# Minibinder variants against CyaY

The target is the iron-sulfur cluster assembly protein CyaY from Thioalkalivibrio sulfidiphilus.

Target sequence: MADISFSLHAEQTLESLLERMSEFDALADLDMDIIDGVLTLEFDDGGKLILNRQEAASQIWLASPEGPAHFGYDADRDAWLNDRTGESLTDTLNRVLSAGCGETIRL

Starting binder: SPPNSPNAIVIRNMLANVLFEAGDPGIPPPDLEDENLTAKEAVKQAKEYLEKLPISKKVKETLEKIEKAKTDDEIIDYAVKLLIAIRNQ

Here is the predicted structure of the unmutated complex.
Amino acid sequence: MADISFSLHAEQTLESLLERMSEFDALADLDMDIIDGVLTLEFDDGGKLILNRQEAASQIWLASPEGPAHFGYDADRDAWLNDRTGESLTDTLNRVLSAGCGETIRL
Amino acid sequence: SPPNSPNAIVIRNMLANVLFEAGDPGIPPPDLEDENLTAKEAVKQAKEYLEKLPISKKVKETLEKIEKAKTDDEIIDYAVKLLIAIRNQ
């Protein structure tokens, strides 16, 4: 995996996240989709979570009610990390998803 | 919707992403992350910026739709479509 392009790696990450989210009953009936590197999820109350493959920055960008977060891949930790806080994409999503659906989500 | 609502925050984030994707180094974009901007004001500023760039027919059509959107949900949906259209021009 060390030499795969950002585009492929980010797309694989988004696809994996969509699959994992779909395994939760609390999320499975929500409107979720990936189109051209953009993953969208709509909560029942109309709130949105959007993940975007940002090629120019080599990052995955999150738009959510918490505000923007930009995640770069750290190969040593095998994780996408917030470039300001160091928090992982997974931990961020667990918090945002849990708040949005009203029950604990742990991807 | 007020500027601090969850959907206004997402709209401004997404439009900022659109401008980052489309931007030209010689034409600095407006600051759409300004907490005082309403969703409609952010749409207006994004549209004005994009119209200074060589944008495709698809991007122009999507801009017309986002400008006519009646709800924040519609604005978000068209902001996503706008990002994709920029990416593919």
């Amino acid at each position: 995996m060390a030499d795969i392009s950002f585009s492929l790696h980010a797309e694989q990450t988004l696809e994996s996240l969509l699959e994992r989210m779909s395994e939760f009953d609390a999320l499975a009936d929500l409107d979720m989709d990936i189109i051209d590197g953009v993953l969208t999820l709509e909560f029942d109350d109309g709130g949105k979570l959007i993940l975007n493959r940002q090629e120019a920055a080599s990052q995955i960008w999150l738009a959510s009610p918490e505000g923007p977060a930009h995640f770069g891949y750290d190969a040593d930790r095998d994780a996408w990390l917030n470039d300001r806080t160091g928090e992982s994409l997974t931990d961020t999503l667990n918090r945002v998803l849990s708040a949005g659906c009203g029950e604990t989500i742990r991807l | 919707s007020p500027p601090n609502s969850p959907n206004a925050i997402v709209i401004r984030n997404m439009l900022a992403n659109v401008l980052f994707e489309a931007g030209d180094p010689g034409i600095p974009p407006p600051d759409l992350e300004d907490e005082n901007l309403t969703a409609k004001e952010a749409v207006k500023q994004a549209k004005e910026y994009l119209e200074k760039l060589p944008i495709s027919k698809k991007v122009k059509e999507t801009l017309e739709k986002i400008e006519k959107a009646k709800t924040d949900d519609e604005i978000i949906d068209y902001a996503v479509k706008l990002l994709i259209a920029i990416r593919n021009q």

All structures and binding outcomes here are computed predictions, not measurements.

## I84->W

Q: Would the I84->W variant outcompete the starting binder, our first incumbent?

A: Plausibly not; they are predicted to be evenly matched. On binder helix 4, isoleucine rests against target I35, D36 and V38. Tryptophan keeps only I35 but hydrogen-bonds to its backbone, perhaps an even trade.

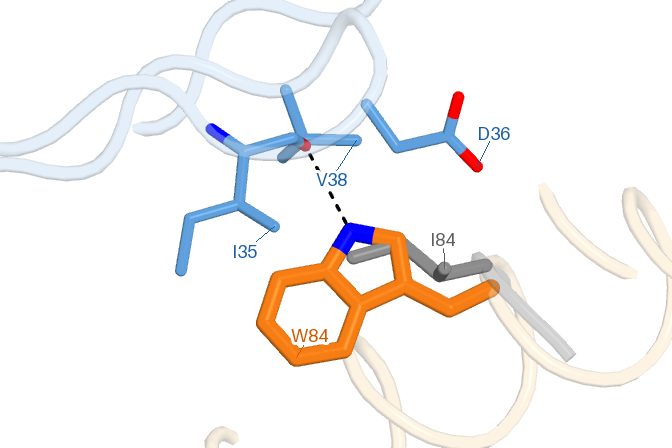
I84->W, with the old side chain gray, the new one orange, and target I35, D36 and V38 blue. Throughout, dashed lines are the polar contacts of just the one model drawn; only those that persist from model to model count as bonds in the text.

## N13->A

Q: Is the binder worse than the incumbent after N13->A?

A: Yes, it is predicted to bind worse. This helix 1 position keeps target A63 and P68 but loses G67. Binder D77 and R87 also lose polar contacts, so the cost may arise indirectly.

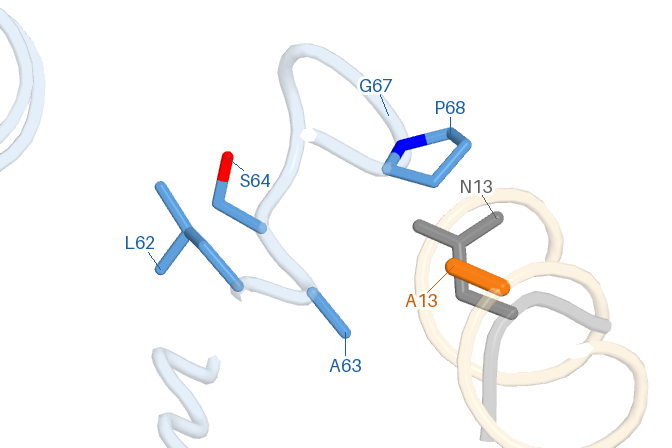
N13->A beside target A63, G67 and P68.

## M14->L

Q: Does M14->L strengthen the binder's hold?

A: No, predicted binding stays roughly where it was. Both side chains reach from helix 1 to target I50 and A63, suggesting that either aliphatic shape suits this nonpolar patch.

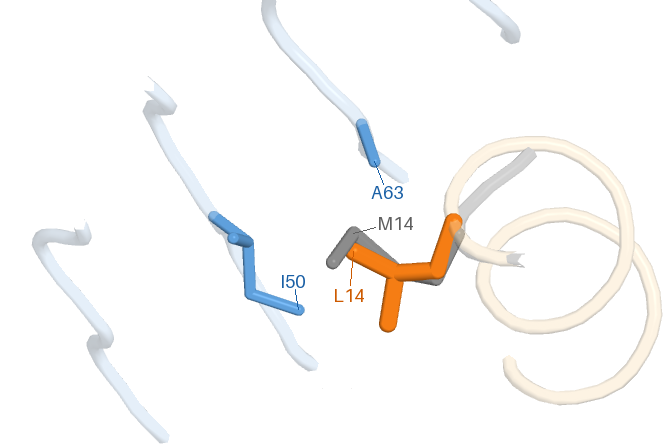
M14->L beside target I50 and A63.

## M14->W/E21->L/D73->W/I76->W

Q: Should M14->W/E21->L/D73->W/I76->W be considered a downgrade?

A: Yes, a large predicted downgrade. The original residues, on helices 1 and 4, meet target I50, A63, Q54 and K48. Three tryptophans may crowd this face, but the variant cannot be placed reliably, leaving the cause uncertain.

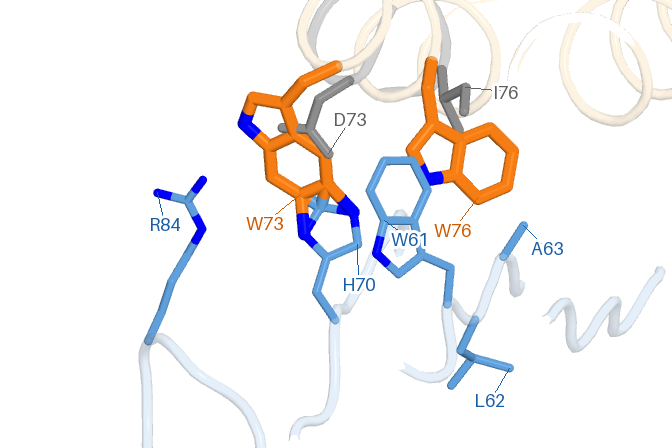
I76->W and D73->W near target W61, H70 and R84, with the old binder laid onto the new pose.

## M14->R/F20->H/D73->Q/L83->T

Q: If the binder carried M14->R/F20->H/D73->Q/L83->T, would binding get stronger?

A: No, it is predicted to weaken greatly. Polar groups replace the nonpolar side chains that helices 1 and 4 set against target I50, W61 and N52. Lost packing is a plausible cause, though the modelled arrangement is too uncertain to tell.

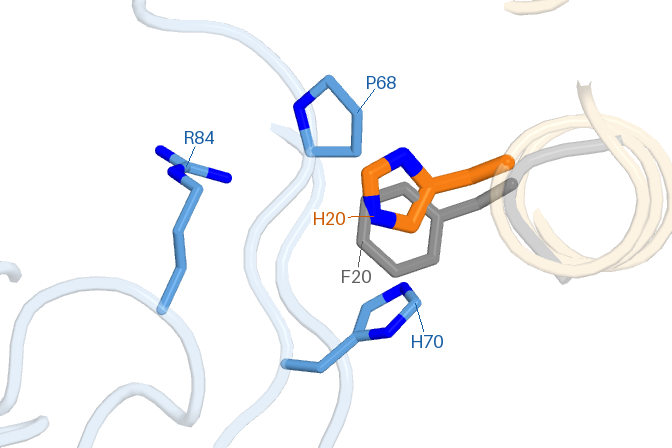
F20->H near target P68, H70 and R84, with the old binder laid onto the new pose.

## G23->L

Q: Would G23->L outcompete the incumbent?

A: Plausibly not; their predicted binding is similar. Neither residue at this binder loop position touches the target consistently, so the added nonpolar surface probably goes unused.

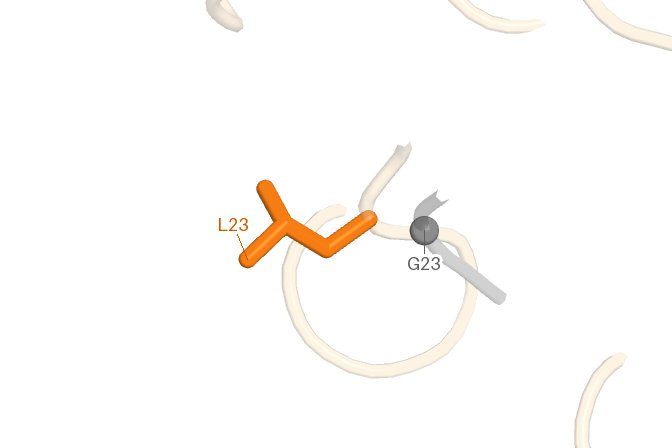
G23->L, with no target residue close enough to draw.

## V10->M

Q: Does V10->M make a worse binder?

A: Yes, modelled binding is worse. On helix 1, valine sits against target A63, S64 and P65. Methionine reaches target K48 and I50 but leaves P65, while binder P6, N13 and M14 each lose packing. The longer side chain may unseat its neighbours.

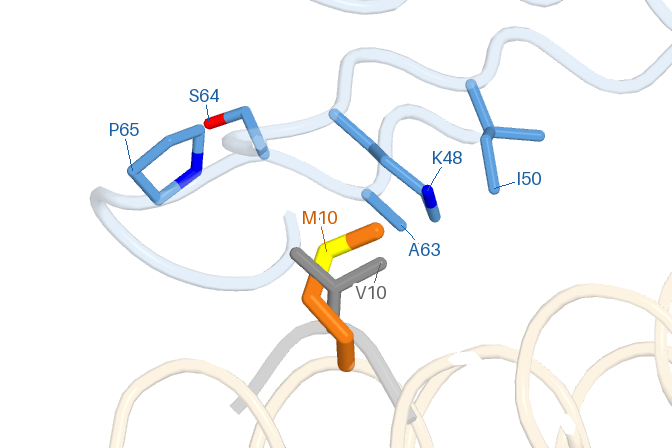
V10->M among target K48, I50, A63, S64 and P65.

## E33->Y

Q: Does E33->Y tighten the binder's grip?

A: No, predicted binding weakens. This loop glutamate only grazes target P68, whereas tyrosine lies against it. Binder D73 loses its salt bridge to target K48, but that also happens in neutral variants, so the contacts leave the result unexplained.

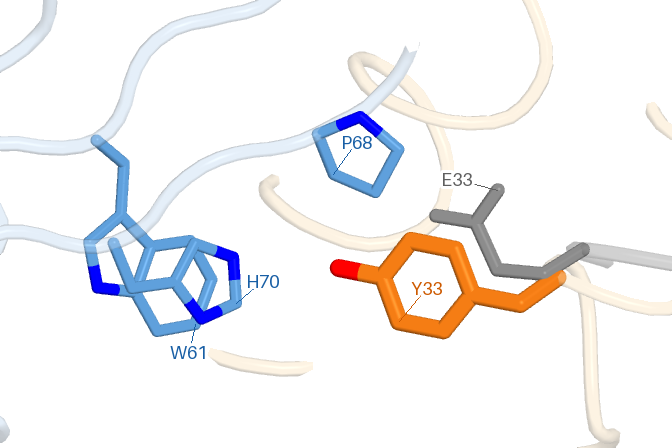
E33->Y near target W61, P68 and H70.

## I76->L

Q: Is I76->L a downgrade from the incumbent?

A: No, the prediction is essentially a lateral move. Leucine on helix 4 keeps target K48 and adds I50, a gain perhaps offset by contacts lost at binder D73 and L83.

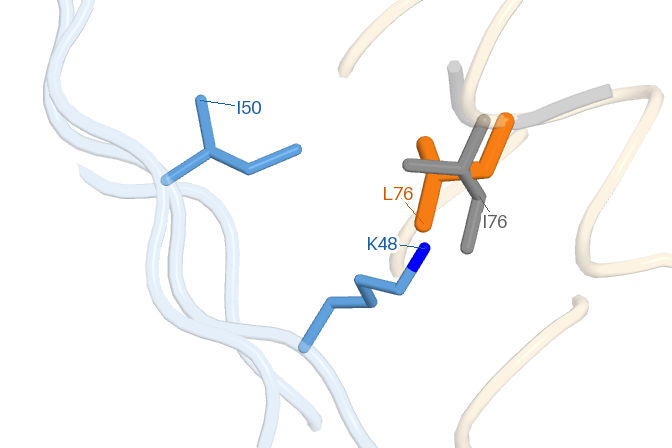
I76->L beside target K48 and I50.

## N13->T

Q: With N13->T, would binding get stronger?

A: Yes, slightly in the prediction, and this variant becomes the incumbent. Threonine touches target A63 and P68 without G67, just as alanine does, so losing G67 cannot alone explain alanine's setback. Threonine's branched side chain may fill the space better.

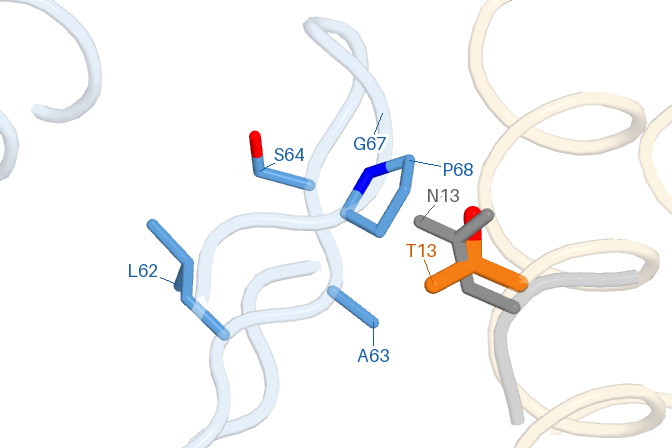
N13->T beside target A63, G67 and P68.

## V10->T/E21->Q/D73->Y/I84->H

Q: Would V10->T/E21->Q/D73->Y/I84->H outcompete the incumbent, which now carries T13?

A: No, it is expected to lose by a wide margin. On helix 1, T10 bonds to target S64's backbone but leaves P65, and Q21 keeps the bond to target Q54. On helix 4, Y73 trades target K48 for D45 through G47, and H84 trades target D36 for I35. Polarity at the nonpolar positions 10 and 84 may hurt, but no mutation is isolated.

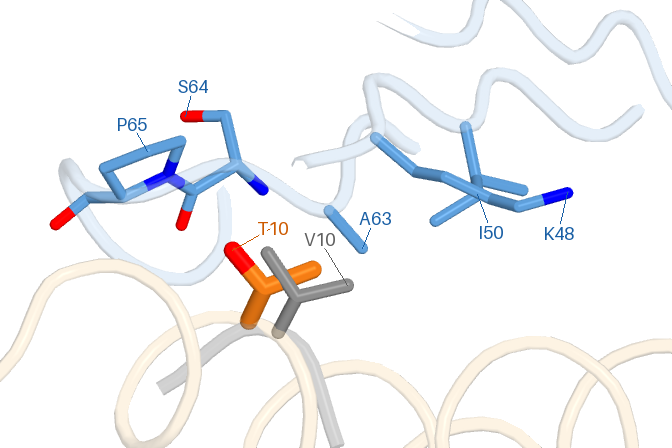
V10->T near target A63, S64 and P65.

## F20->Y

Q: Is the binder worse after F20->Y?

A: No, it is predicted to bind about the same. Either ring extends from helix 1 onto target Q54 and W61, and the added hydroxyl gains no hydrogen bond to the target.

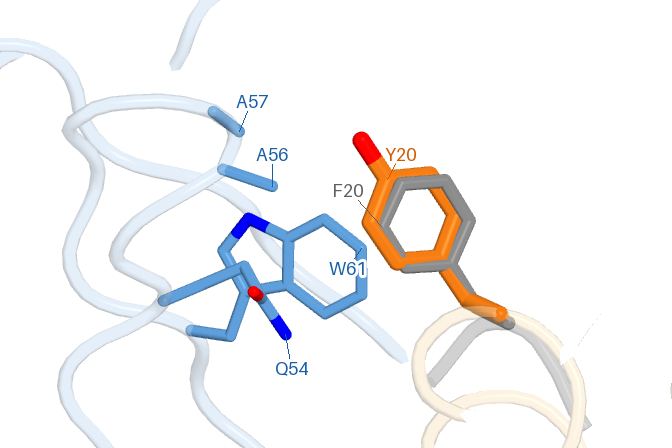
F20->Y beside target Q54, A56, A57 and W61.

## N7->Q/F20->S/D73->Q/L83->F

Q: Does N7->Q/F20->S/D73->Q/L83->F strengthen the hold?

A: No, computed binding is far weaker. On helix 1, Q7 shifts a backbone hydrogen bond from target G46 to D45, and S20 keeps target W61 but loses Q54. On helix 4, Q73 gives up the salt bridge to target K48, while F83 adds target V38. Removing the ring at position 20 is one possible cause among several.

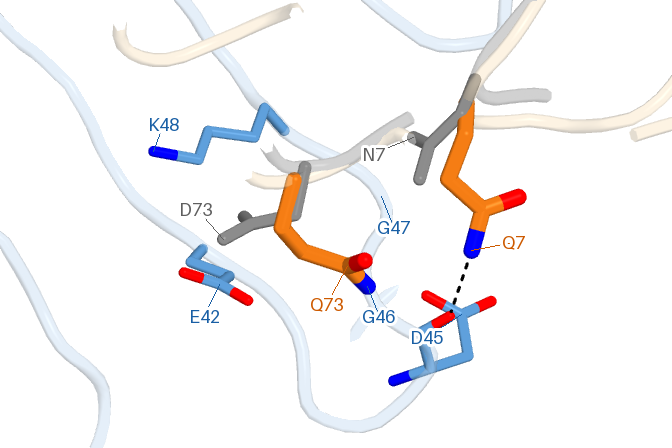
N7->Q and D73->Q near target E42, D45, G46 and K48.

## D73->S

Q: Should D73->S count as a downgrade?

A: No, it is a predicted upgrade and joins T13 in the incumbent. Aspartate on helix 4 pairs with target K48 but also sits near negatively charged E42. Small, neutral serine only brushes them, and binder N7 gains a bond to target K48's backbone. Relieving repulsion plausibly outweighs losing the salt bridge.

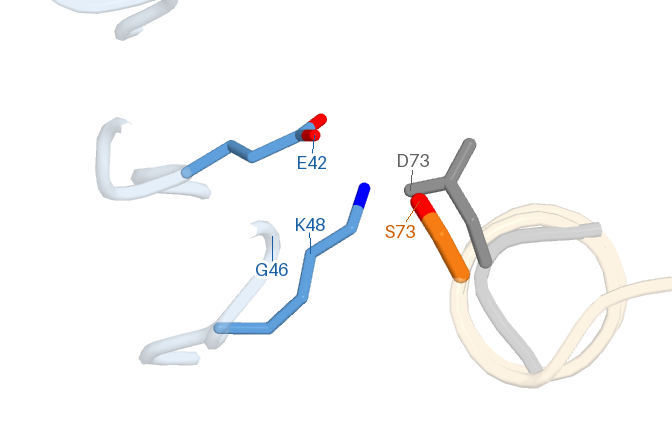
D73->S near target E42, G46 and K48.

## P6->V/N7->L/V10->M/F20->R

Q: If helix 1 carried P6->V/N7->L/V10->M/F20->R, would binding get stronger?

A: No, it is expected to weaken. Binder V6 keeps target P65, and R20 adds a bond to target A56's backbone. However, leucine cannot make asparagine's hydrogen bonds to target G46 and K48, and methionine again leaves target P65. Both losses may contribute.

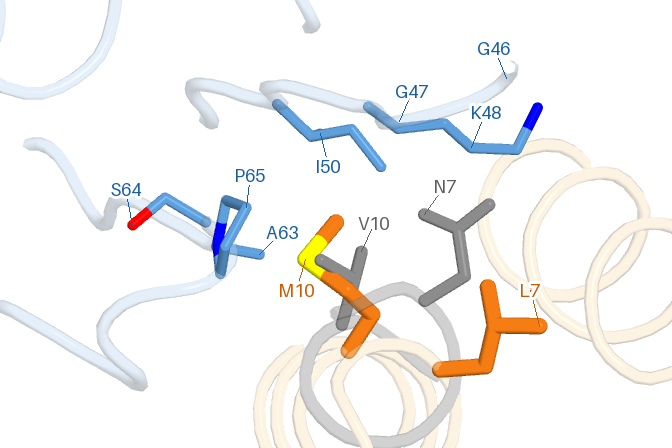
V10->M and N7->L near target G46, K48, I50 and P65.

## I11->A/T13->A/E21->K/G23->R

Q: Would I11->A/T13->A/E21->K/G23->R outcompete the incumbent?

A: Yes, it is predicted to, and all four mutations are kept. On helix 1, K21 replaces a hydrogen bond to target Q54 with packing and forms a salt bridge with target E55. Binder A11 makes no lasting contact, A13 retains target A63 and P68, and loop residue R23 skims target A56. The charge pair is an appealing explanation, especially as N13->A alone fares worse, but it is never tested separately.

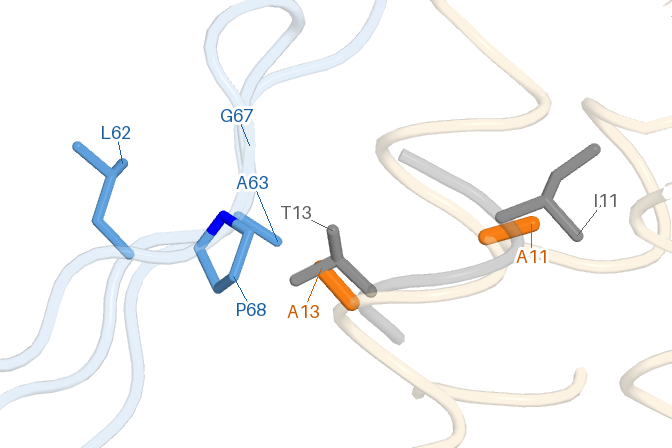
T13->A and I11->A near target A63, G67 and P68.

## What the target wants

The best design overall carries I11->A/N13->A/E21->K/G23->R/D73->S and is predicted to bind far better than the start.

Final sequence: SPPNSPNAIVARAMLANVLFKARDPGIPPPDLEDENLTAKEAVKQAKEYLEKLPISKKVKETLEKIEKAKTDSEIIDYAVKLLIAIRNQ

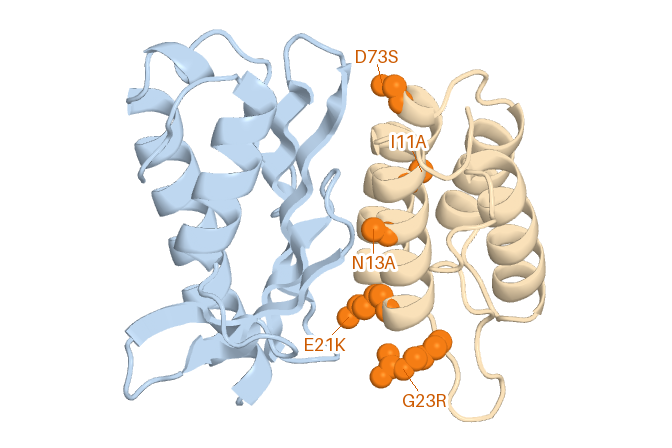
The final complex, with the target pale blue, the binder pale orange, and side chains that differ from the start as orange spheres.

On binder helix 1, the predictions favor N7 bonding to the target backbone, compact V10 against target P65, methionine or leucine at 14 over target I50, and phenylalanine or tyrosine at 20 against target W61. Threonine is the best single change at 13, though alanine serves in the final combination, which also places lysine at 21 opposite target E55.

On helix 4, they favor small, neutral serine at 73 near target E42 and accept isoleucine or leucine at 76. The best model retains D77's salt bridge to target K48, nonpolar V80, L83 and I84 around target V38 and N52, and R87's bond to target D36's backbone.

The predictions argue against methionine at 10, tyrosine at 33, and combinations that load the interface with tryptophans or make its nonpolar positions polar.